# Reviewing an antibody Fv design against ribosome-binding factor A

The starting design was an antibody Fv modelled against a helix and adjoining loop of bacterial ribosome-binding factor A. All structures and binding outcomes here are computed predictions, with no affinity measurements behind them. Residues are numbered sequentially along each chain, not by an antibody scheme.

Target sequence: MSDNIKLLRTQSILKEIIPEALSQLNDPLLRGLCVVDVECKRGKYDAFIYLDKMGLSELEQAEILNKLKKVNGYLQSYCREAEGWFRAPKFHFKFDDTLERQNQMDALFDKISKELKKDD

Starting design: VH: QVQLQQSGPGLVKPSQTLSLTCGISGDSISSTSLSWNWLRQSPSRGLEWLGRTFLKSSWRNDYAVSMKSRITINPDTSRNQFSLQLNSVTPEDTAVYYCARRDRGPPLRSQHEFEVWGRGTLVTVSS VL: QSVLTQPPSASGTPGQRVTISCSGSSSNKEIEDVNWYQQVPGKPPKLLIYYDLPLQSGVSDRFSGSKSGTSASLAISGLQSEDEADYYCEANDESLRARVFGGGTKLTVL

This is the structural model for those sequences.
Amino acid sequence: MSDNIKLLRTQSILKEIIPEALSQLNDPLLRGLCVVDVECKRGKYDAFIYLDKMGLSELEQAEILNKLKKVNGYLQSYCREAEGWFRAPKFHFKFDDTLERQNQMDALFDKISKELKKDD
Amino acid sequence: QVQLQQSGPGLVKPSQTLSLTCGISGDSISSTSLSWNWLRQSPSRGLEWLGRTFLKSSWRNDYAVSMKSRITINPDTSRNQFSLQLNSVTPEDTAVYYCARRDRGPPLRSQHEFEVWGRGTLVTVSS
Amino acid sequence: QSVLTQPPSASGTPGQRVTISCSGSSSNKEIEDVNWYQQVPGKPPKLLIYYDLPLQSGVSDRFSGSKSGTSASLAISGLQSEDEADYYCEANDESLRARVFGGGTKLTVL
């Protein structure tokens, strides 16, 4: 299986479990976040989690990003337990332009989809 | 409620294979939200996690690096149980062995028990 | 030698608050995924504290966990005689690819 296909699977997994992990936090600002995309860098070492702005001000966005830095350990713990990974990526949160990010991801997915095989 | 019932011999000779079974009642071994673990406890080594098996898209095994060359954990879906085999045992493998069911994530809001242990089985490795 | 270091014993009187520490044994290694177990003699260990998150499981309010860099602590408030037991910390060790346990702390209620 190619490295790109494994990376896309990891990104797909994180798109599912990161919102689940956030939904269990006490802070309602973090529970309400909408994950729109995930991009892994350097394999599984770093994962960028893109959030919908949802009409939040720049000040509110900065406050949320600061709070999210404090829960990285919890998110890594959740991934290790749920997926059986012994190494979880460091998570980097960003508020992003959904349309531009979607266009870039659609192009990548089209390329990768032609290479996917039914091995599993 | 969930219960784990361990069985297997309490005495094993050096160089032989230690073999234990953990029966599950109240849960299905095929639950994708659970993992099935073996641990042990001895005075000289304390508590040690040995490994686990769990079902995602297929069955997976995770073994402690220290045990990887000697350990096998197998699910048995037809009998709703899982086993431990530890090869080439020495007296240092004498311990109380535990099986345990553990959730594959942090506790949710439900009152579901996150981790349930069996009662333990003393296994002595001696001539 | 366990990867995690705990004091071998701790004590307190009824009603007091007691803390039990757990630290990595070498090299300023940060501790992640810390859990706490209680073991009454003759019984298997029982999961007491799952990680030190705000969503800590609903195990008795008198027990709480915390983490600071390379160490973690279990705090027991309102100490009671039935709290007399052995307490173990557990953490994930990436290099050993294993859950690793501390050596245990025997808590005595005076």

Heavy K56, heavy R102, light D33 and light E94 formed salt bridges with target E83, E81, R80 and R87, respectively. Heavy P106, light Y51 and light L53 gathered around target Y74, while heavy D62, light E94 and light R97 met target F86 in the loop. Each variant was made from the running best, initially this design, and compared with it.

## Variant 1: heavy R102K, light L55F, light R97H

Heavy R102 in CDR-H3 paired with target E81, light R97 in CDR-L3 lay against target F86, and light L55 had no stable contact. The variant was predicted to bind more weakly and was dropped. It could not be placed reliably. Shortening both arginines may have cost their contacts, though no mutation was isolated.

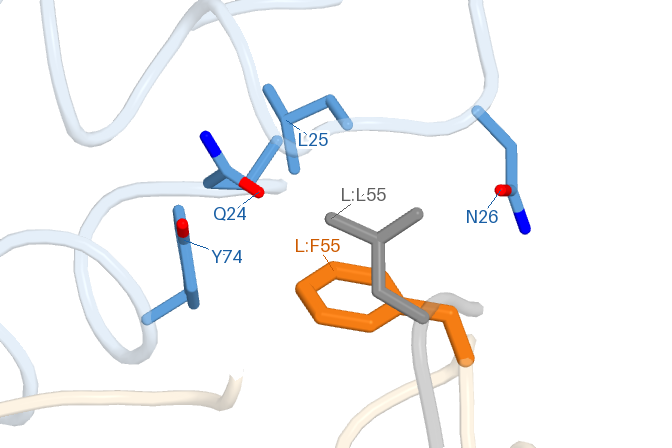
Light L55F near target Q24, L25, N26 and Y74, with the old side chain gray, the new one orange and target residues blue. These views use one predicted model apiece and draw its polar contacts as dashes; the text follows the consensus of the predictions, so the two can differ.

## Variant 2: light D33E

Light D33 in CDR-L1 rested on target S77 and formed a salt bridge with target R80. With glutamate there, the Fv was predicted to bind more weakly, so aspartate stayed. No dependable pose emerged. Since the charge was unchanged, the extra methylene probably fitted poorly against the helix.

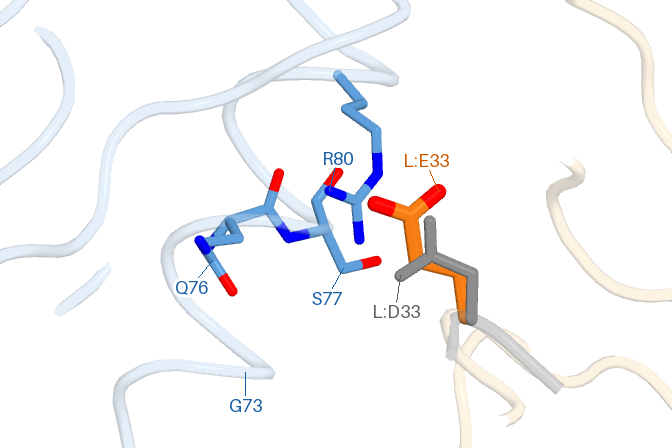
Light D33E, overlaid on the earlier pose, with target G73, Q76, S77 and R80.

## Variant 3: light L53F, light R97I

Light L53 in CDR-L2 touched target Y74, and light R97 touched target F86. This pair was predicted to bind more weakly and was discarded. Its position on the target was uncertain, leaving unexplained why hydrophobic replacements beside aromatic rings did not help.

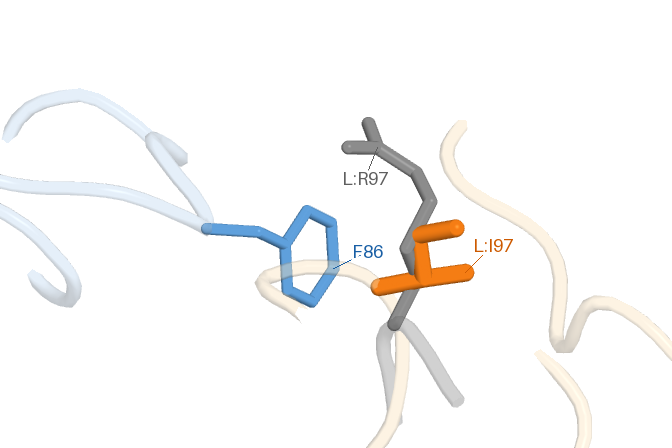
Light R97I, overlaid on the earlier pose, with target F86.

## Variant 4: light P54E, light N92E

Light P54 in CDR-L2 had no lasting contact, while light N92 in CDR-L3 leaned on target R80. The variant was predicted to bind more weakly and was set aside. No trustworthy pose showed whether the new glutamate reached the arginine, and losing the proline might also have loosened CDR-L2.

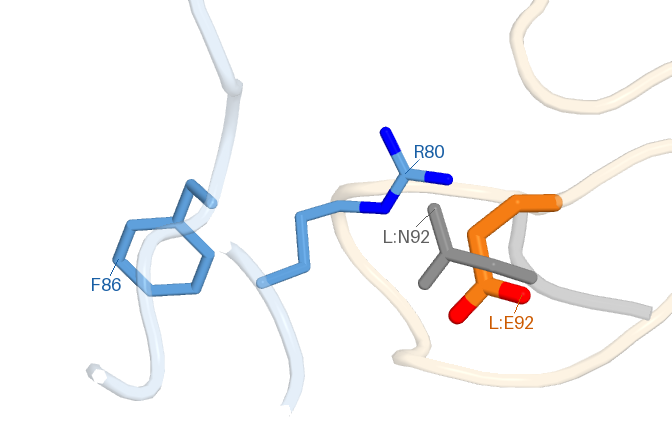
Light N92E with target R80 and F86.

## Variant 5: heavy R52A, light Y50R, light R97T

Heavy R52 in CDR-H2 grazed target R80, E81 and G84, and light Y50 in the framework grazed target S77 and E81. Light R97 contacted target F86. Predicted to bind more weakly, this combination was not kept. It lacked a reliable placement, so the cause remained open.

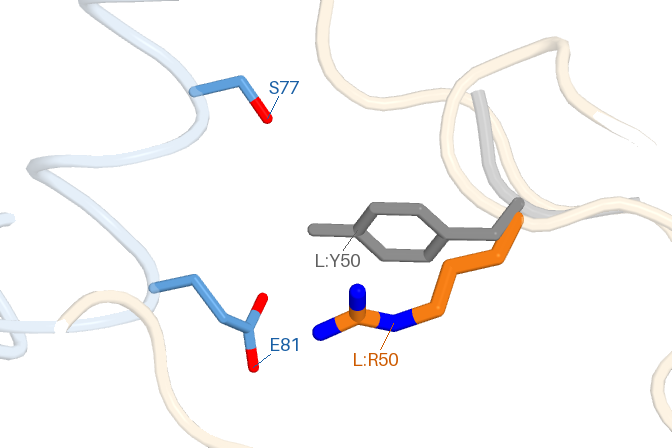
Light Y50R, overlaid on the earlier pose, with target S77 and E81.

## Variant 6: heavy L108D, light Y51D, light E94K

Heavy L108 in CDR-H3 touched target Q24, and light Y51 in CDR-L2 covered target G73 and Y74. Light E94 in CDR-L3 lay against target F86 and paired with target R87. The variant was predicted to bind more weakly and was dropped. It had no settled pose. Plausible costs included charging two packing positions and putting lysine opposite arginine.

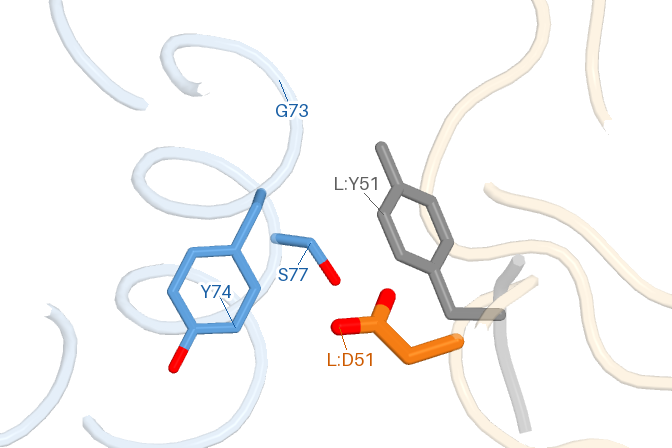
Light Y51D, overlaid on the earlier pose, with target G73, Y74 and S77.

## Variant 7: heavy L108I, light Y50D, light L53N

Heavy L108 met target Q24, light Y50 brushed target S77 and E81, and light L53 met target Y74. Together the mutations were predicted to make the Fv bind more weakly, and the starting design remained. The pose was unreliable, but the light mutations may have removed useful nonpolar surface and placed an acid near target E81.

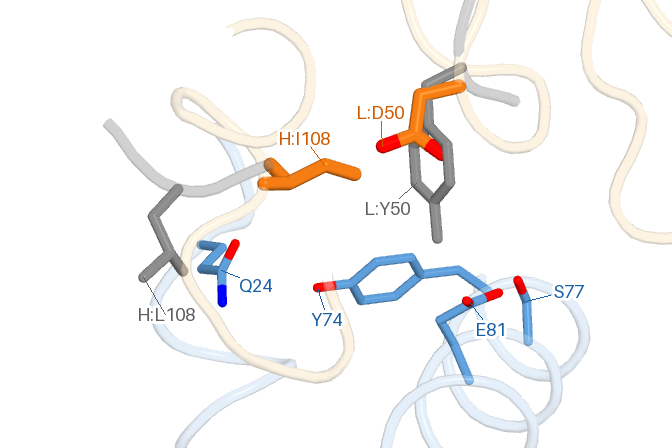
Heavy L108I and light Y50D, overlaid on the earlier pose, with target Q24, Y74, S77 and E81.

## Variant 8: light E32Y

Light E32 in CDR-L1 made only slight contact with target R80. The variant was predicted to bind far more tightly and became the running best.

The tyrosine lay against target R80 and hydrogen-bonded to the backbone of target F86. Its ring and hydroxyl probably anchored helix and loop together, which the glutamate had not done despite its complementary charge. The pose shifted: heavy R52 gained a hydrogen bond to the backbone of target E81, and heavy R60 a salt bridge with target E83. Losses included the contacts of heavy D62 with target F86 and light Y51 with target Y74.

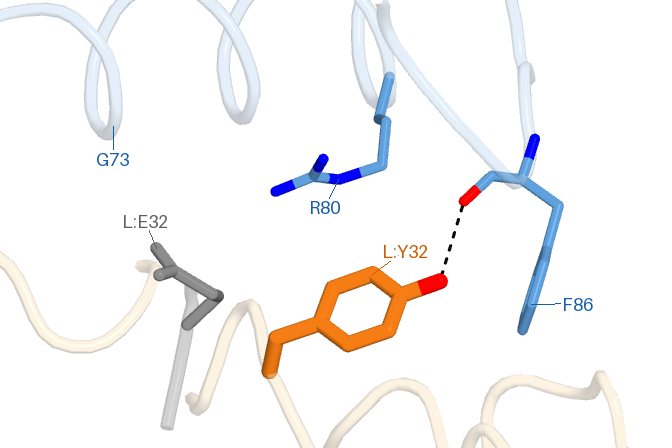
Light E32Y with target G73, R80 and F86.

## Variant 9: heavy K56H, heavy D103H, heavy G105R

Heavy K56 in CDR-H2 formed a salt bridge with target E83. In CDR-H3, heavy D103 skimmed target E81, and heavy G105 skimmed target Y78 and E81. This variant was predicted to bind far more weakly and was discarded. No credible pose remained. The mostly neutral histidine may have lost the lysine's salt bridge, but any of the mutations could have contributed.

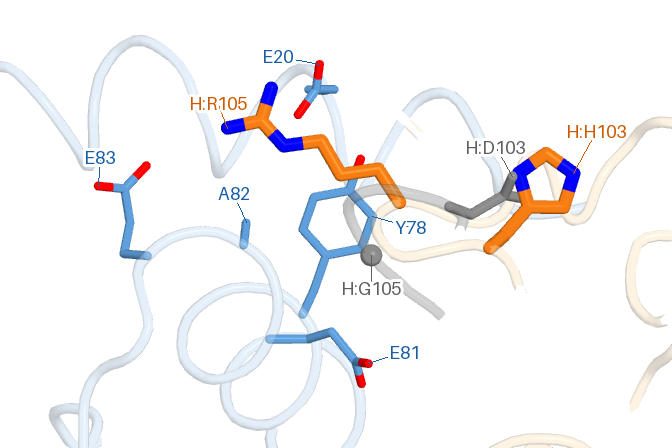
Heavy G105R and D103H with target E20, Y78, E81, A82 and E83.

## Variant 10: light D33E, light P54F

Light D33 now hydrogen-bonded to target S77 as well as pairing with target R80, while light P54 still had no stable partner. The pair was predicted to bind far more weakly and was not kept. Its placement was uncertain. Given variant 2, the glutamate was the likelier cause.

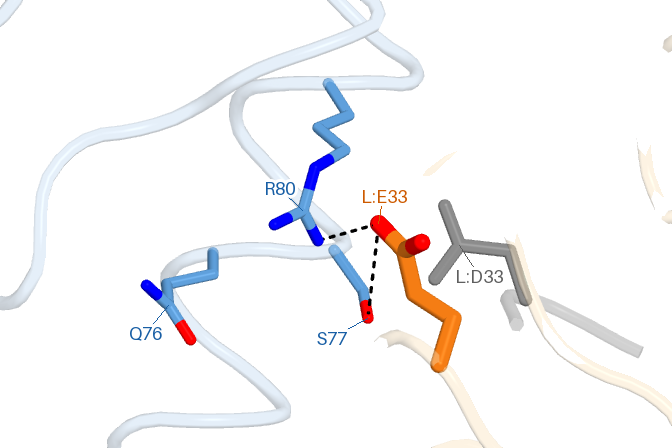
Light D33E with target Q76, S77 and R80.

## Variant 11: light D33E

Here light D33, which engaged target S77 and R80, was mutated alone. The Fv was predicted to bind far more weakly, and the running best stood. Again no firm pose emerged. The glutamate thus sufficed for a large predicted loss, probably by displacing the carboxylate from its partners.

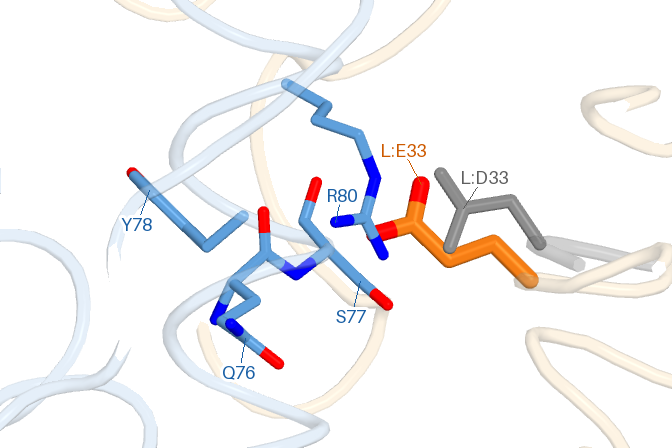
Light D33E, overlaid on the earlier pose, with target Q76, S77, Y78 and R80.

## Variant 12: heavy S33A, heavy G105F, light I31D

Heavy S33 in CDR-H1 and light I31 in CDR-L1 had no consistent contacts, and heavy G105 only brushed target Y78 and E81. The variant was predicted to bind more tightly, and all three mutations were carried forward.

The phenylalanine nestled against target Y78, E81 and A82, while the other new residues found no stable partner. Filling the space beside the glycine was the likeliest benefit, although this was not isolated. As the pose shifted, heavy K56 traded its salt bridge with target E83 for a hydrogen bond to the backbone of target A82, and heavy R104 engaged target E81.

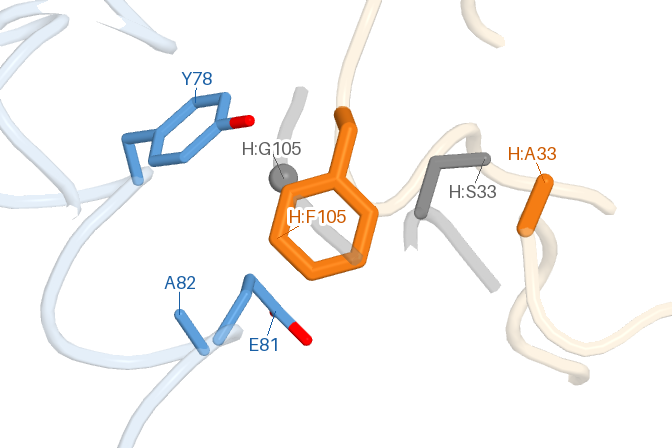
Heavy G105F and S33A with target Y78, E81 and A82.

## Variant 13: light D52E, light N92L

Light D52 in CDR-L2 just reached target K70, and light N92 rested on target R80. Predicted to bind more tightly, this variant became the running best.

The glutamate made fuller contact with target K70, and the leucine kept the contact with target R80. Extra reach and a nonpolar surface against the arginine's aliphatic stem could each have helped. Elsewhere, light Q56 gained a hydrogen bond with target N26, and heavy R109 a backbone hydrogen bond with target Q24.

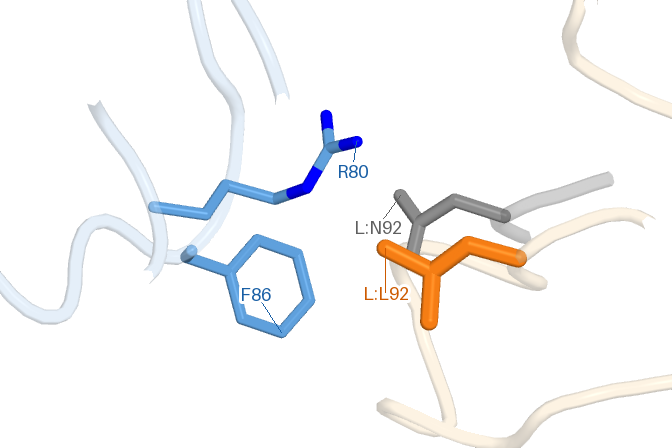
Light N92L with target R80 and F86.

## Variant 14: light D33E

By now light D33 sat against target G73. With glutamate, the design was predicted to bind far more weakly, so aspartate stayed.

The longer side chain only grazed target G73 and R80, and the pose moved. Heavy K56 and R102 regained salt bridges with target E83 and E81, while heavy R52 lost one with target E81. As the penalty persisted when this position's partners changed, limited room seemed a better explanation than any one bond.

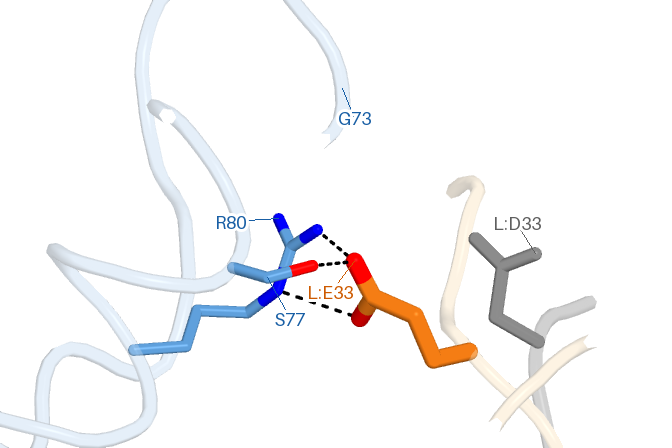
Light D33E with target G73, S77 and R80, the old binder overlaid on the new pose.

## Variant 15: heavy R109N

Heavy R109 in CDR-H3 made a backbone hydrogen bond with target Q24 and lay against the similarly charged target R31. The variant was predicted to bind about as tightly and was not adopted. Asparagine kept the backbone bond and touched target Q24 instead of R31. Relief from repulsion may have offset the lost contact.

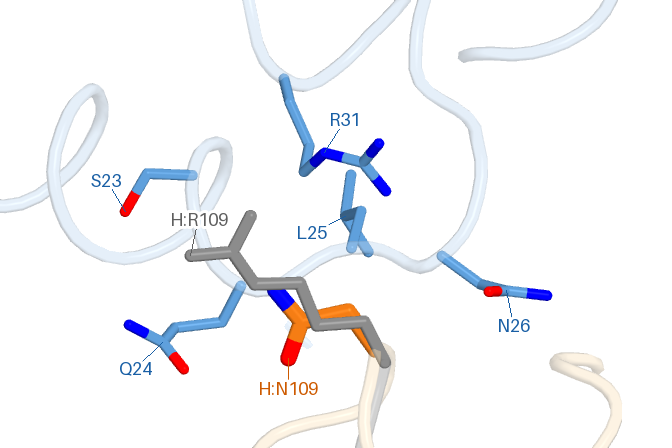
Heavy R109N with target S23, Q24, L25, N26 and R31.

## Variant 16: light Y51L

Light Y51 covered target G73, Y74 and S77. Predicted binding was essentially unchanged, and tyrosine stayed. Leucine touched only target G73, and light E52 lost target K70, but the backbone of heavy P106 gained a hydrogen bond to target Y74. The ring appeared dispensable, perhaps through this compensation.

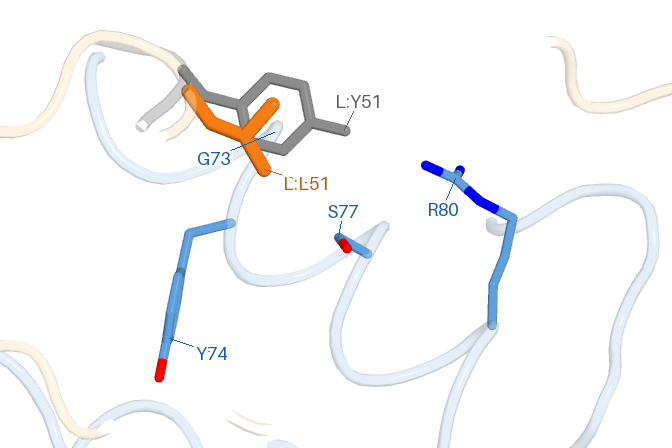
Light Y51L with target G73, Y74, S77 and R80.

## Variant 17: light D31S

Light D31 had by this point formed a salt bridge with target K90. The variant was predicted to bind about equally well, leaving the running best in place. Serine had no stable contact, and heavy R109 gained one with target Q24. The salt bridge probably contributed little.

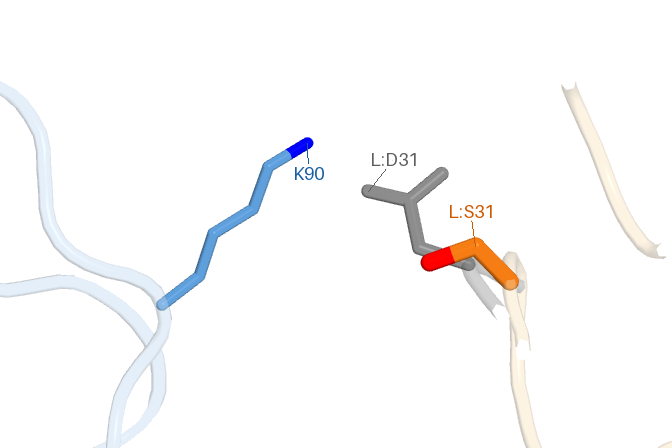
Light D31S with target K90.

## The final design

The overall best was variant 13, carrying heavy S33A and G105F with light I31D, E32Y, D52E and N92L. It was predicted to bind far more tightly than the start, with a confidently modelled interface.

Final design: VH: QVQLQQSGPGLVKPSQTLSLTCGISGDSISSTALSWNWLRQSPSRGLEWLGRTFLKSSWRNDYAVSMKSRITINPDTSRNQFSLQLNSVTPEDTAVYYCARRDRFPPLRSQHEFEVWGRGTLVTVSS VL: QSVLTQPPSASGTPGQRVTISCSGSSSNKEDYDVNWYQQVPGKPPKLLIYYELPLQSGVSDRFSGSKSGTSASLAISGLQSEDEADYYCEALDESLRARVFGGGTKLTVL

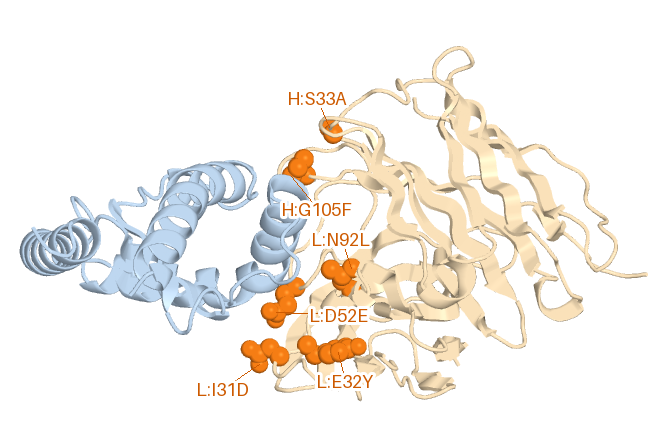
The final complex, with the target pale blue, the binder pale orange and side chains that differ from the start as orange spheres.

## What the predictions favored

The modelled interface centred on the target's helical stretch from K70 to A82. The clearest preference was tyrosine at light 32, which contacted target R80 and the F86 backbone when introduced, although those contacts were not evident in the final model. The predictions also favored phenylalanine at heavy 105 against target Y78, E81 and A82, leucine at light 92 beside target R80, and glutamate at light 52 beside target K70, each supported only in combination.

In the final model, heavy R52 and R104 supplied positive charge for target E81, and light E94 negative charge for target R80. Heavy L108 and light Y50, Y51 and L53 surrounded target Y74 with aliphatic and aromatic surface. Light 51 tolerated leucine, while heavy 109 and light 31 could lose their charges with little predicted effect.

Above all, the predictions favored keeping the short aspartate at light 33, where glutamate was unfavorable in every background tried. More tentatively, they argued against acids at light 50, light 51 and heavy 108, reversing the charge of light E94, or replacing light R97, all of which were tested only alongside other mutations.